The starting design is an antibody Fv modelled against a bacterial Rieske (2Fe-2S) protein, with both of its chains resting on a site made mostly of loops. All structures and binding outcomes described here are computed, and none has been measured.

Starting design: VH: QVQLVQSGAEVKKPGASVKVSCKAFGYTFTKYVIHWVRQAPGQGLEWVGWISPEFGETMYAQKFQGRVTMTRDTSISTAYMELSRLRSDDTAVYYCARLAFKSLAFDIWGQGTMVTVSS VL: DIQMTQSPSSVSASVGDRVTIACRASESVRNYLNWYQQRPGKAPQLLIYAASNLQSGVPSRFSGSGSGTDFTLTINSLQPEDFATYYCQQTMDTPWTFGGGTKLEIK

Target: MTEQPEFVALCNVEDVRPGEARHFRPTAGKWRLKPMAVWNENGEFHITNYVCPHSGGPLSEGKIENGVIECPWHAWQFNVSDGTSARGDGHAIAIYECKIEGGEVLVGDVK

A model of the two together, with the target as the first chain:
């Protein structure tokens, strides 16, 4: 019986330009097909869930600045450090372990 | 024409479950979040939660957490809301509504499904 | 939860009248405030979104104003089809909450 890999390739580094985010789904592992957002904040990569918990909005169409993600619909803000809402209201997004190997962005467990 | 068509009225006893369907016509079902809203007789509107049909993600009002389940079947463009452990104060008309992402408001509503819970 | 308070709970008016309906939020909802009309036995219909924007197909006699906590729906030159219940709704925070409604009746 084989264990699933700890980290799974999600995209290439060049797929997400600095200051942007894009939607991806892993093709393998325990998160297979789960929609995720990959963020490039000045060369620093972050991986979150895609669907905003407020109204279902597309997080990767929003923006990131100073470690804060903003959903494009109702402008809800989340800290990439722990996924908590900047409003302190108990809502949160998932933040996934992220590492860069061989020009690829790899996704690990939820933090 | 763009519309949401819901399943027919239901009469249930306390403790039972009900599953209401909401079928989408005239637009791409997976592109719009579906919300559920209920209205007790003679009362106002109460938000229950939403489902994202493309991926099946959900958010429920805390009041309903643990008793409501929202699902969908994208092959027939249909969303579902199931409410369990029914009690008399769950008697209401249940609406599905489409969230318009340009306005962030409910621009299309189903006709409503009356659910009556009586002993 | 953000409570939405509507006033009055009912109002009687004649065709041709100008009617205003107030909606107050317990905390700021910025402009994330919608208005719906519900005729007896029917589903609600969207009138106004983002506090002041008229939904496509809604007559220009309807208007919305306000921001933050205090909002107003105005109906100018009331028509027979406007006799219905009106609800405000905030979308600033979950749970999304509605006002208690204002029933507009013919005098």
């Amino acid at each position: 019986m084989t264990e699933q890999p700890e980290f799974v390739a999600l995209c290439n580094v060049e797929d997400v330009r600095p200051g942007e985010a894009r939607h991806f789904r892993p093709t393998a592992g325990k998160w297979r097909l789960k929609p995720m957002a990959v963020w490039n904040e000045n060369g620093e990569f972050h991986i979150t869930n895609y669907v905003c918990p407020h109204s279902g909005g597309p997080l990767s169409e929003g923006k990131i600045e100073n470690g804060v993600i903003e959903c494009p619909w109702h402008a809800w803000q989340f800290n990439v450090s722990d996924g908590t809402s900047a409003r302190g209201d108990g809502h949160a997004i998932a933040i996934y372990e992220c590492k860069i190997e061989g020009g690829e962005v790899l996704v690990g467990d939820v933090k | 024409q763009v519309q949401l068509v819901q399943s027919g009225a239901e009469v249930k006893k306390p403790g039972a479950s009900v599953k209401v369907s909401c079928k989408a016509f005239g637009y791409t079902f997976t592109k719009y979040v579906i919300h559920w809203v209920r209205q007790a007789p003679g009362q106002g509107l109460e938000w229950v939660g939403w489902i994202s049909p493309e991926f099946g993600e959900t958010m429920y009002a805390q009041k309903f957490q643990g008793r409501v389940t929202m699902t969908r079947d994208t092959s027939i463009s249909t969303a579902y809301m199931e409410l369990s452990r029914l009690r008399s104060d769950d008697t209401a008309v249940y609406y599905c509504a489409r969230l318009a992402f340009k306005s962030l408001a409910f621009d299309i509503w189903g006709q409503g499904t009356m659910v009556t819970v009586s002993s | 939860d953000i409570q939405m308070t509507q006033s009055p709970s009912s109002v009687s008016a004649s065709v041709g009248d100008r009617v205003t309906i107030a909606c107050r939020a317990s905390e700021s909802v910025r402009n994330y405030l919608n208005w719906y009309q519900q005729r007896p036995g029917k589903a609600p219909q969207l009138l106004i979104y983002a506090a002041s924007n008229l939904q496509s197909g809604v007559p220009s006699r309807f208007s919305g104003s306000g921001s933050g906590t205090d909002f107003t729906l105005t109906i100018n030159s009331l028509q027979p089809e406007d006799f219905a219940t009106y609800y405000c709704q905030q979308t600033m925070d979950t749970p999304w909450t509605f006002g208690g409604g204002t029933k507009l009746e013919i005098k």

Binder residues carry H: for the heavy chain or L: for the light chain, target residues have no prefix, and numbering is sequential along each chain. CDR-H2 lies along the target stretch from Tyr50 to Gly56 and reaches His23, Arg25 and Pro35. CDR-H3 meets Trp73 and His74, joined by CDR-H1 at Trp73 and CDR-L1 at His74. CDR-L3 spans His54 and His74 and extends toward Trp76, Asp89 and His91.

Trial 1, H:Phe55Pro/L:Tyr32Asp, is predicted to impair binding. In the starting design, H:Phe55 rests against His23, Arg25, Pro35 and Tyr50, while L:Tyr32 touches His74 and hydrogen bonds to its backbone. Removing these rings probably costs packing, but the variant has no reliable placement, and neither mutation can be blamed alone.

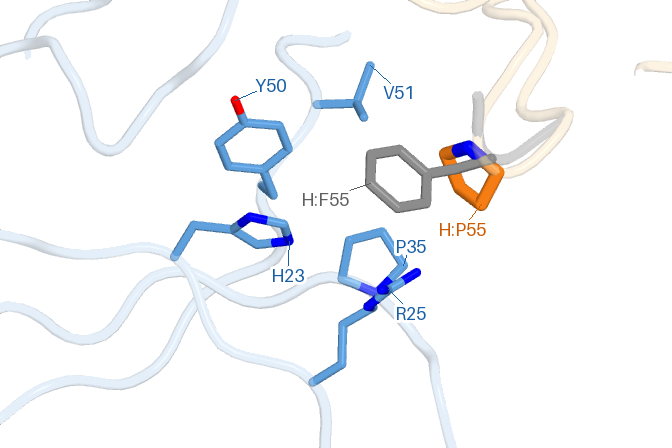
H:Phe55Pro is overlaid on the earlier pose near His23, Arg25, Pro35, Tyr50 and Val51, with the old side chain gray, the new one orange and target residues blue. The close-ups each come from a single predicted structure, whose polar contacts are dashed; some don't hold up in repeat predictions, and the text doesn't count them.

In trial 2, H:Leu104Val is predicted to bind worse than the starting design. The leucine lies against Trp73 and His74. The shorter valine may not reach these rings, though its contacts are uncertain.

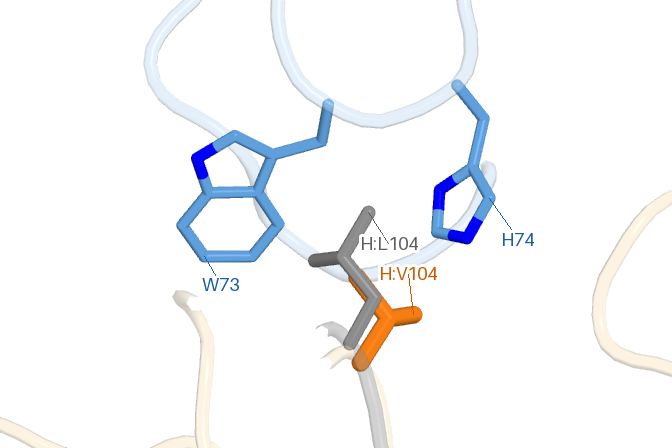
H:Leu104Val is shown with Trp73 and His74.

Trial 3 makes H:Trp50Tyr/H:Met59Asn, which is predicted to diminish binding. The tryptophan covers Val51 and Pro53 through Gly56 and hydrogen bonds to the His54 backbone, and the methionine touches Pro53. Smaller, more polar side chains plausibly cover this loop less well, but the pair yields no dependable pose to check.

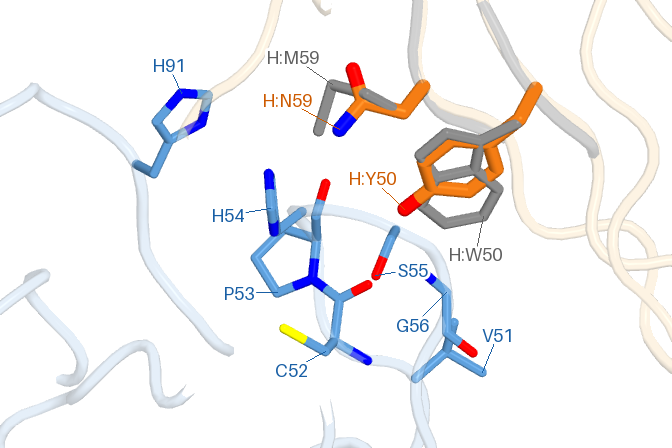
H:Trp50Tyr/H:Met59Asn is overlaid on the earlier pose beside Val51 through Gly56 and His91.

With L:Tyr32Arg, trial 4 is predicted to bind more weakly. A flexible, charged side chain replaces the ring against His74. Where it settles is unclear, but the result suggests that it is a poor substitute for aromatic packing.

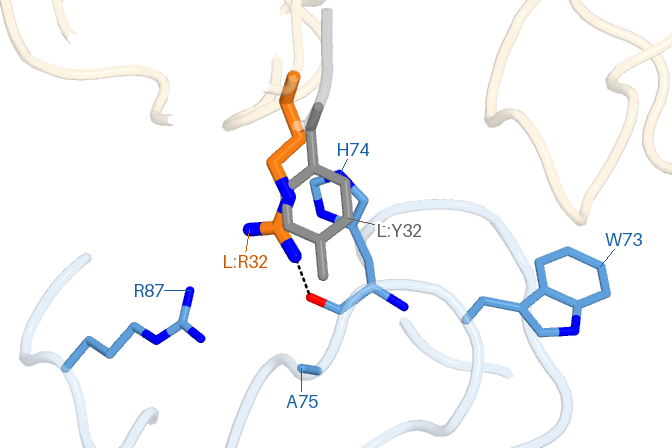
L:Tyr32Arg appears with Trp73, His74, Ala75 and Arg87.

Trial 5, L:Trp96Tyr, is predicted to impair binding. The tryptophan hydrogen bonds to His54 and fits against His54, Ser55 and His74. The variant cannot be placed with confidence, but tyrosine's smaller ring and differently positioned donor may be unable to do both jobs.

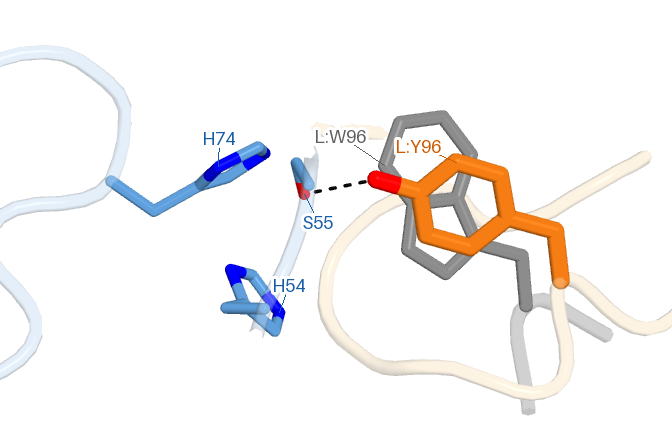
L:Trp96Tyr is drawn with His54, Ser55 and His74.

In trial 6, L:Thr91Val is predicted to diminish binding, so the starting design remains the best design so far. The threonine hydrogen bonds to His54 and His74 through its backbone, and to His74 through its side chain. Valine has a similar shape without the hydroxyl, which points to the side-chain bond as the loss, although the new pose is unresolved.

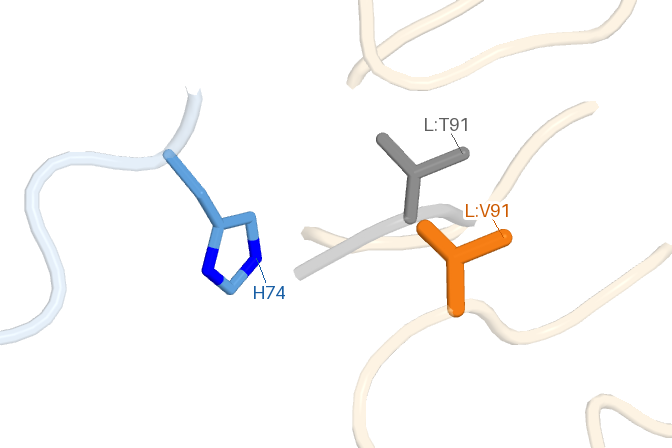
L:Thr91Val is shown beside His74.

Trial 7, H:Ser52Val/H:Leu99Phe, is predicted to improve binding greatly and becomes the best design so far. H:Ser52 has no consistent target contact, whereas valine rests on Gly56. H:Leu99 touches only Trp73, whereas phenylalanine also reaches His74. Both mutations appear to extend nonpolar packing, and this trial cannot divide the credit.

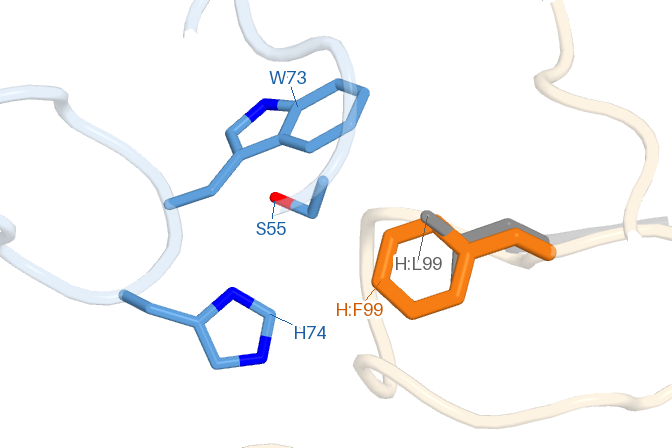
H:Leu99Phe appears with Ser55, Trp73 and His74.

Trial 8 adds L:Thr91Asp to that design and is predicted to bind far worse. The threonine here both touches and hydrogen bonds to His74, while the aspartate variant has no trustworthy pose. A carboxylate cannot normally donate a hydrogen bond and is costly to bury, either of which could explain the result.

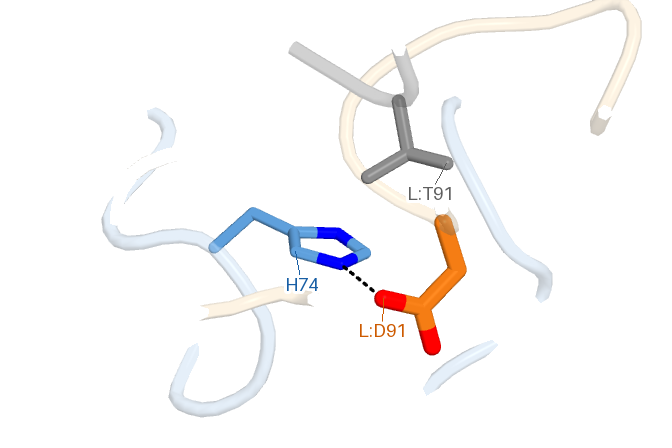
L:Thr91Asp is drawn beside His74.

In trial 9, H:Glu57Ile is predicted to boost binding and is carried forward. The glutamate forms a salt bridge with Lys34 and touches Val51. Isoleucine gives up the bridge, keeps Val51 and adds Pro35. Covering this hydrophobic patch seems to be worth more than the charge pair.

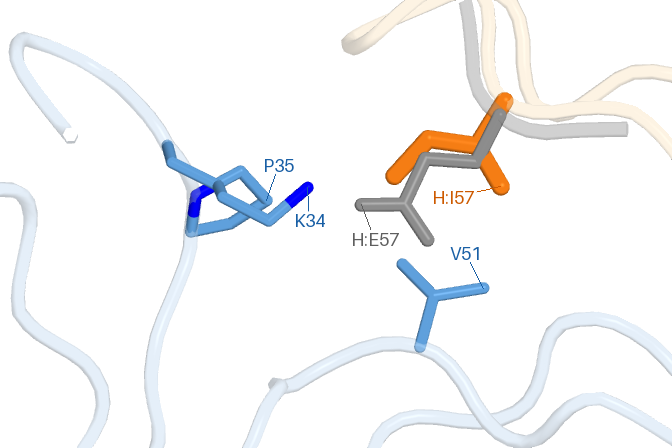
H:Glu57Ile is shown with Lys34, Pro35 and Val51.

Trial 10, H:Phe55Trp, is predicted to bind more weakly than the best design so far. Tryptophan retains Arg25, Pro35 and Tyr50 but loses the phenylalanine's contacts with His23 and Val51. The larger ring apparently matches this surface less closely.

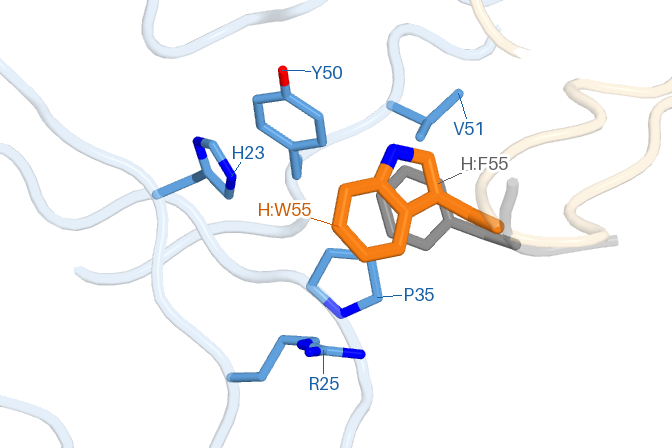
H:Phe55Trp appears with His23, Arg25, Pro35, Tyr50 and Val51.

With L:Asp93Ser, trial 11 is predicted to bind more tightly, and the mutation is kept. The aspartate touches Trp76 and makes a salt bridge with Arg87, but it also sits near the negatively charged Asp89. Serine trades those contacts for one with Asp89, and neighboring L:Thr94 gains backbone and side-chain hydrogen bonds to that residue. Removing the repulsion probably lets the loop engage Asp89.

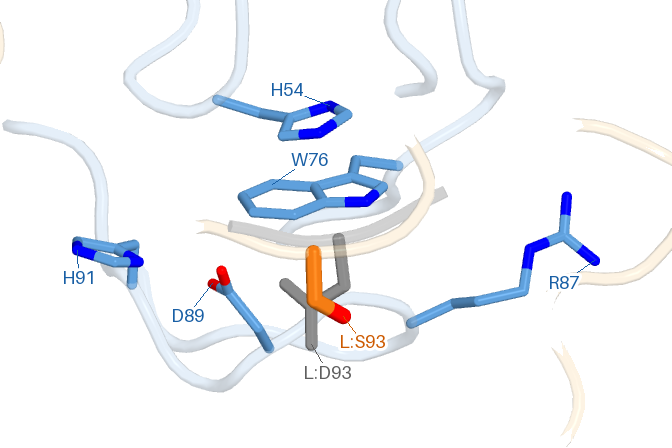
L:Asp93Ser is drawn with His54, Trp76, Arg87, Asp89 and His91.

Trial 12, L:Thr94Asn, is predicted to leave binding about the same and is not kept. The backbone bond to Asp89 survives, but the side-chain bond and the His54 contact go. Also lost are the contacts of H:Val33 with Gly56 and L:Ser93 with Asp89, and the L:Met92 backbone bond to His54. The contacts do not explain why these losses cost so little.

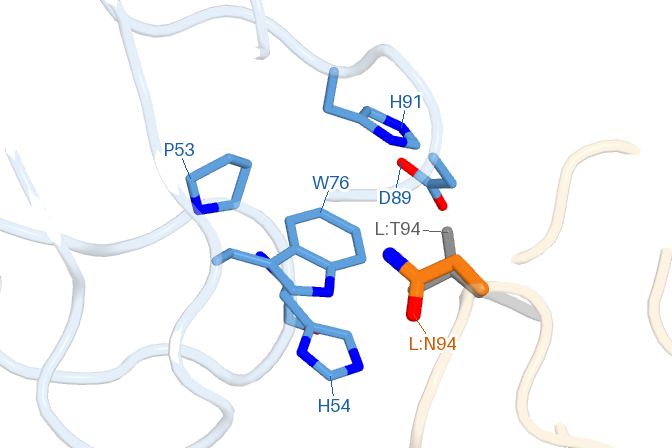
L:Thr94Asn is shown with Pro53, His54, Trp76, Asp89 and His91.

In trial 13, H:Val52Gln/L:Thr91Ile is predicted to impair binding severely. Glutamine only grazes Val51 and Gly56, and isoleucine touches His74 without any of the threonine's hydrogen bonds. H:Phe99 picks up Ser55, but H:Phe55 loses Val51, H:Ile57 loses Pro35 and L:Thr94 loses His54. The added bulk may unsettle the wider interface, with each mutation's share unknown.

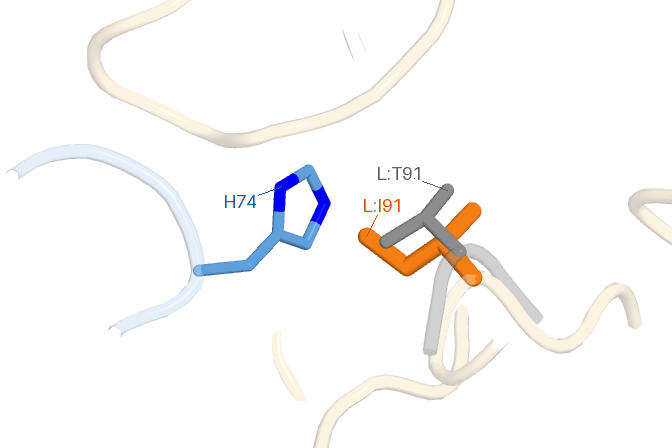
L:Thr91Ile appears beside His74.

Trial 14 introduces H:Phe101Ser, which is predicted to improve binding and joins the best design so far. Both side chains touch Trp73, and the only other change is that L:Ser93 no longer touches Asp89. These contacts leave the gain unexplained.

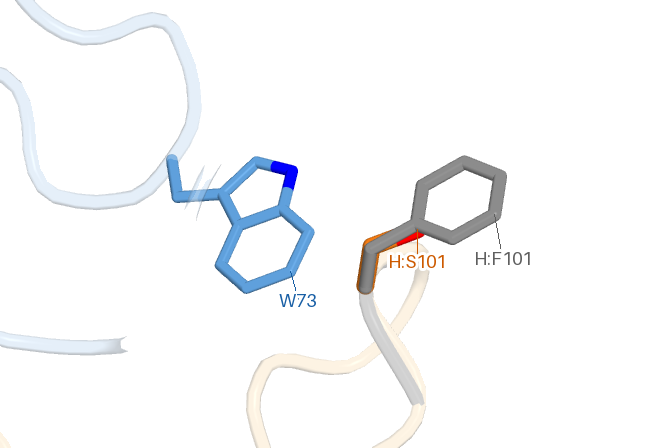
H:Phe101Ser is drawn beside Trp73.

With L:Tyr32Phe in trial 15, predicted binding is essentially unchanged, and the tyrosine stays. Phenylalanine still lies against His74 but cannot hydrogen bond to its backbone. Together with the aspartate and arginine variants, this suggests that the ring matters more than its hydroxyl.

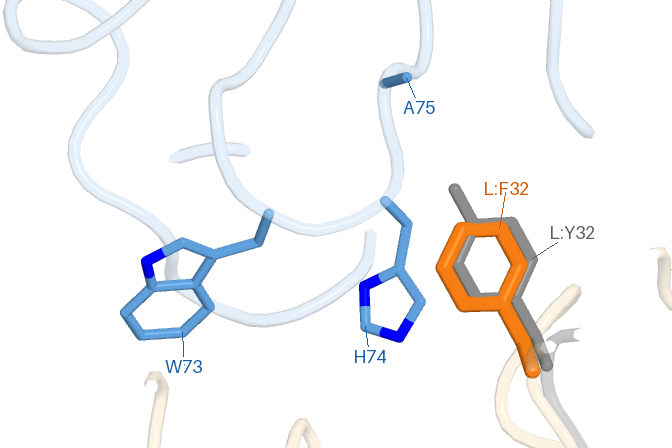
L:Tyr32Phe is shown with Trp73, His74 and Ala75.

Trial 16, H:Val33Ile/H:Phe99Tyr, is predicted to bind far more weakly. Isoleucine keeps the valine's contacts with Gly56 and Trp73. Tyrosine keeps Trp73, adds Ser55 and exchanges packing against His74 for a hydrogen bond, while H:Val52 loses Gly56. Crowding or a buried hydroxyl could be responsible, but the two mutations are not tested separately.

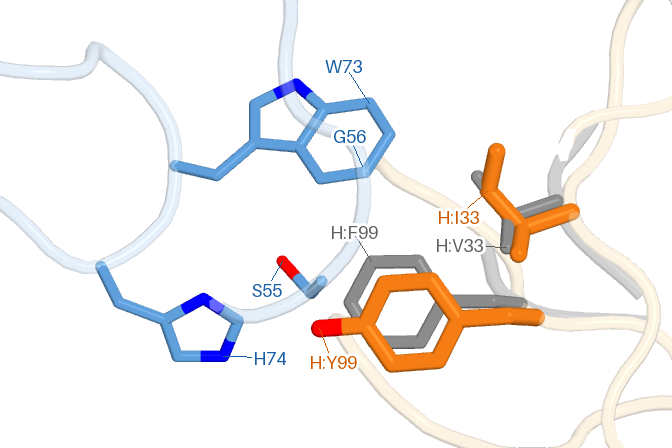
H:Val33Ile/H:Phe99Tyr appears with Ser55, Gly56, Trp73 and His74.

In trial 17, H:Val52Ser is predicted to diminish binding. Restoring serine removes the Gly56 contact, and a new contact between H:Met59 and His91 does not make up for it. This isolates one of the mutations from trial 7 and indicates that the valine contributes in its own right.

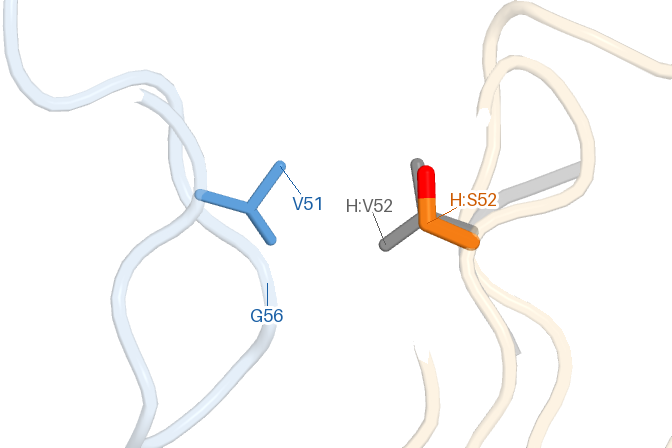
H:Val52Ser is drawn with Val51 and Gly56.

The best design overall comes from trial 14. It carries H:Ser52Val/H:Glu57Ile/H:Leu99Phe/H:Phe101Ser/L:Asp93Ser, has a confidently modelled interface, and is predicted to bind far better than the starting design.

Final design: VH: QVQLVQSGAEVKKPGASVKVSCKAFGYTFTKYVIHWVRQAPGQGLEWVGWIVPEFGITMYAQKFQGRVTMTRDTSISTAYMELSRLRSDDTAVYYCARFASKSLAFDIWGQGTMVTVSS VL: DIQMTQSPSSVSASVGDRVTIACRASESVRNYLNWYQQRPGKAPQLLIYAASNLQSGVPSRFSGSGSGTDFTLTINSLQPEDFATYYCQQTMSTPWTFGGGTKLEIK

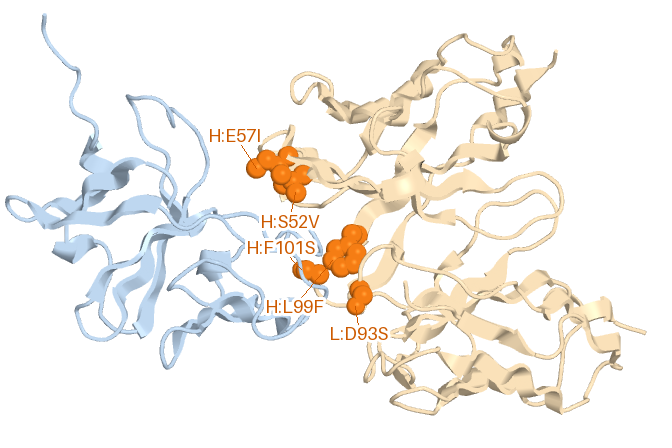
The whole final complex shows the target in pale blue and the binder in pale orange, with side chains that differ from the start as orange spheres.

Against this target, the predictions favor closely fitted nonpolar side chains over Pro35 and the Tyr50 to Gly56 stretch. These are tryptophan at H:50, valine at H:52, phenylalanine at H:55 and isoleucine at H:57, with H:Met59 alongside. Around Trp73 and His74, they favor leucine at H:104, a small serine at H:101 and an aromatic ring at L:32. They also favor H:Val33 and H:Phe99, though the evidence for those comes only from paired mutations.

In CDR-L3, the predictions favor L:Thr91 and L:Trp96 for hydrogen bonding to His54 and His74, and a neutral serine at L:93 near Asp89, while L:94 accepts threonine or asparagine. They argue against charge at L:32, acidic residues at H:57, L:91 or L:93, loss of the L:91 hydroxyl, and smaller side chains at H:104 or L:96. They also disfavor extra bulk where the fit already looks close, as at H:55 or at H:33 and H:99 together.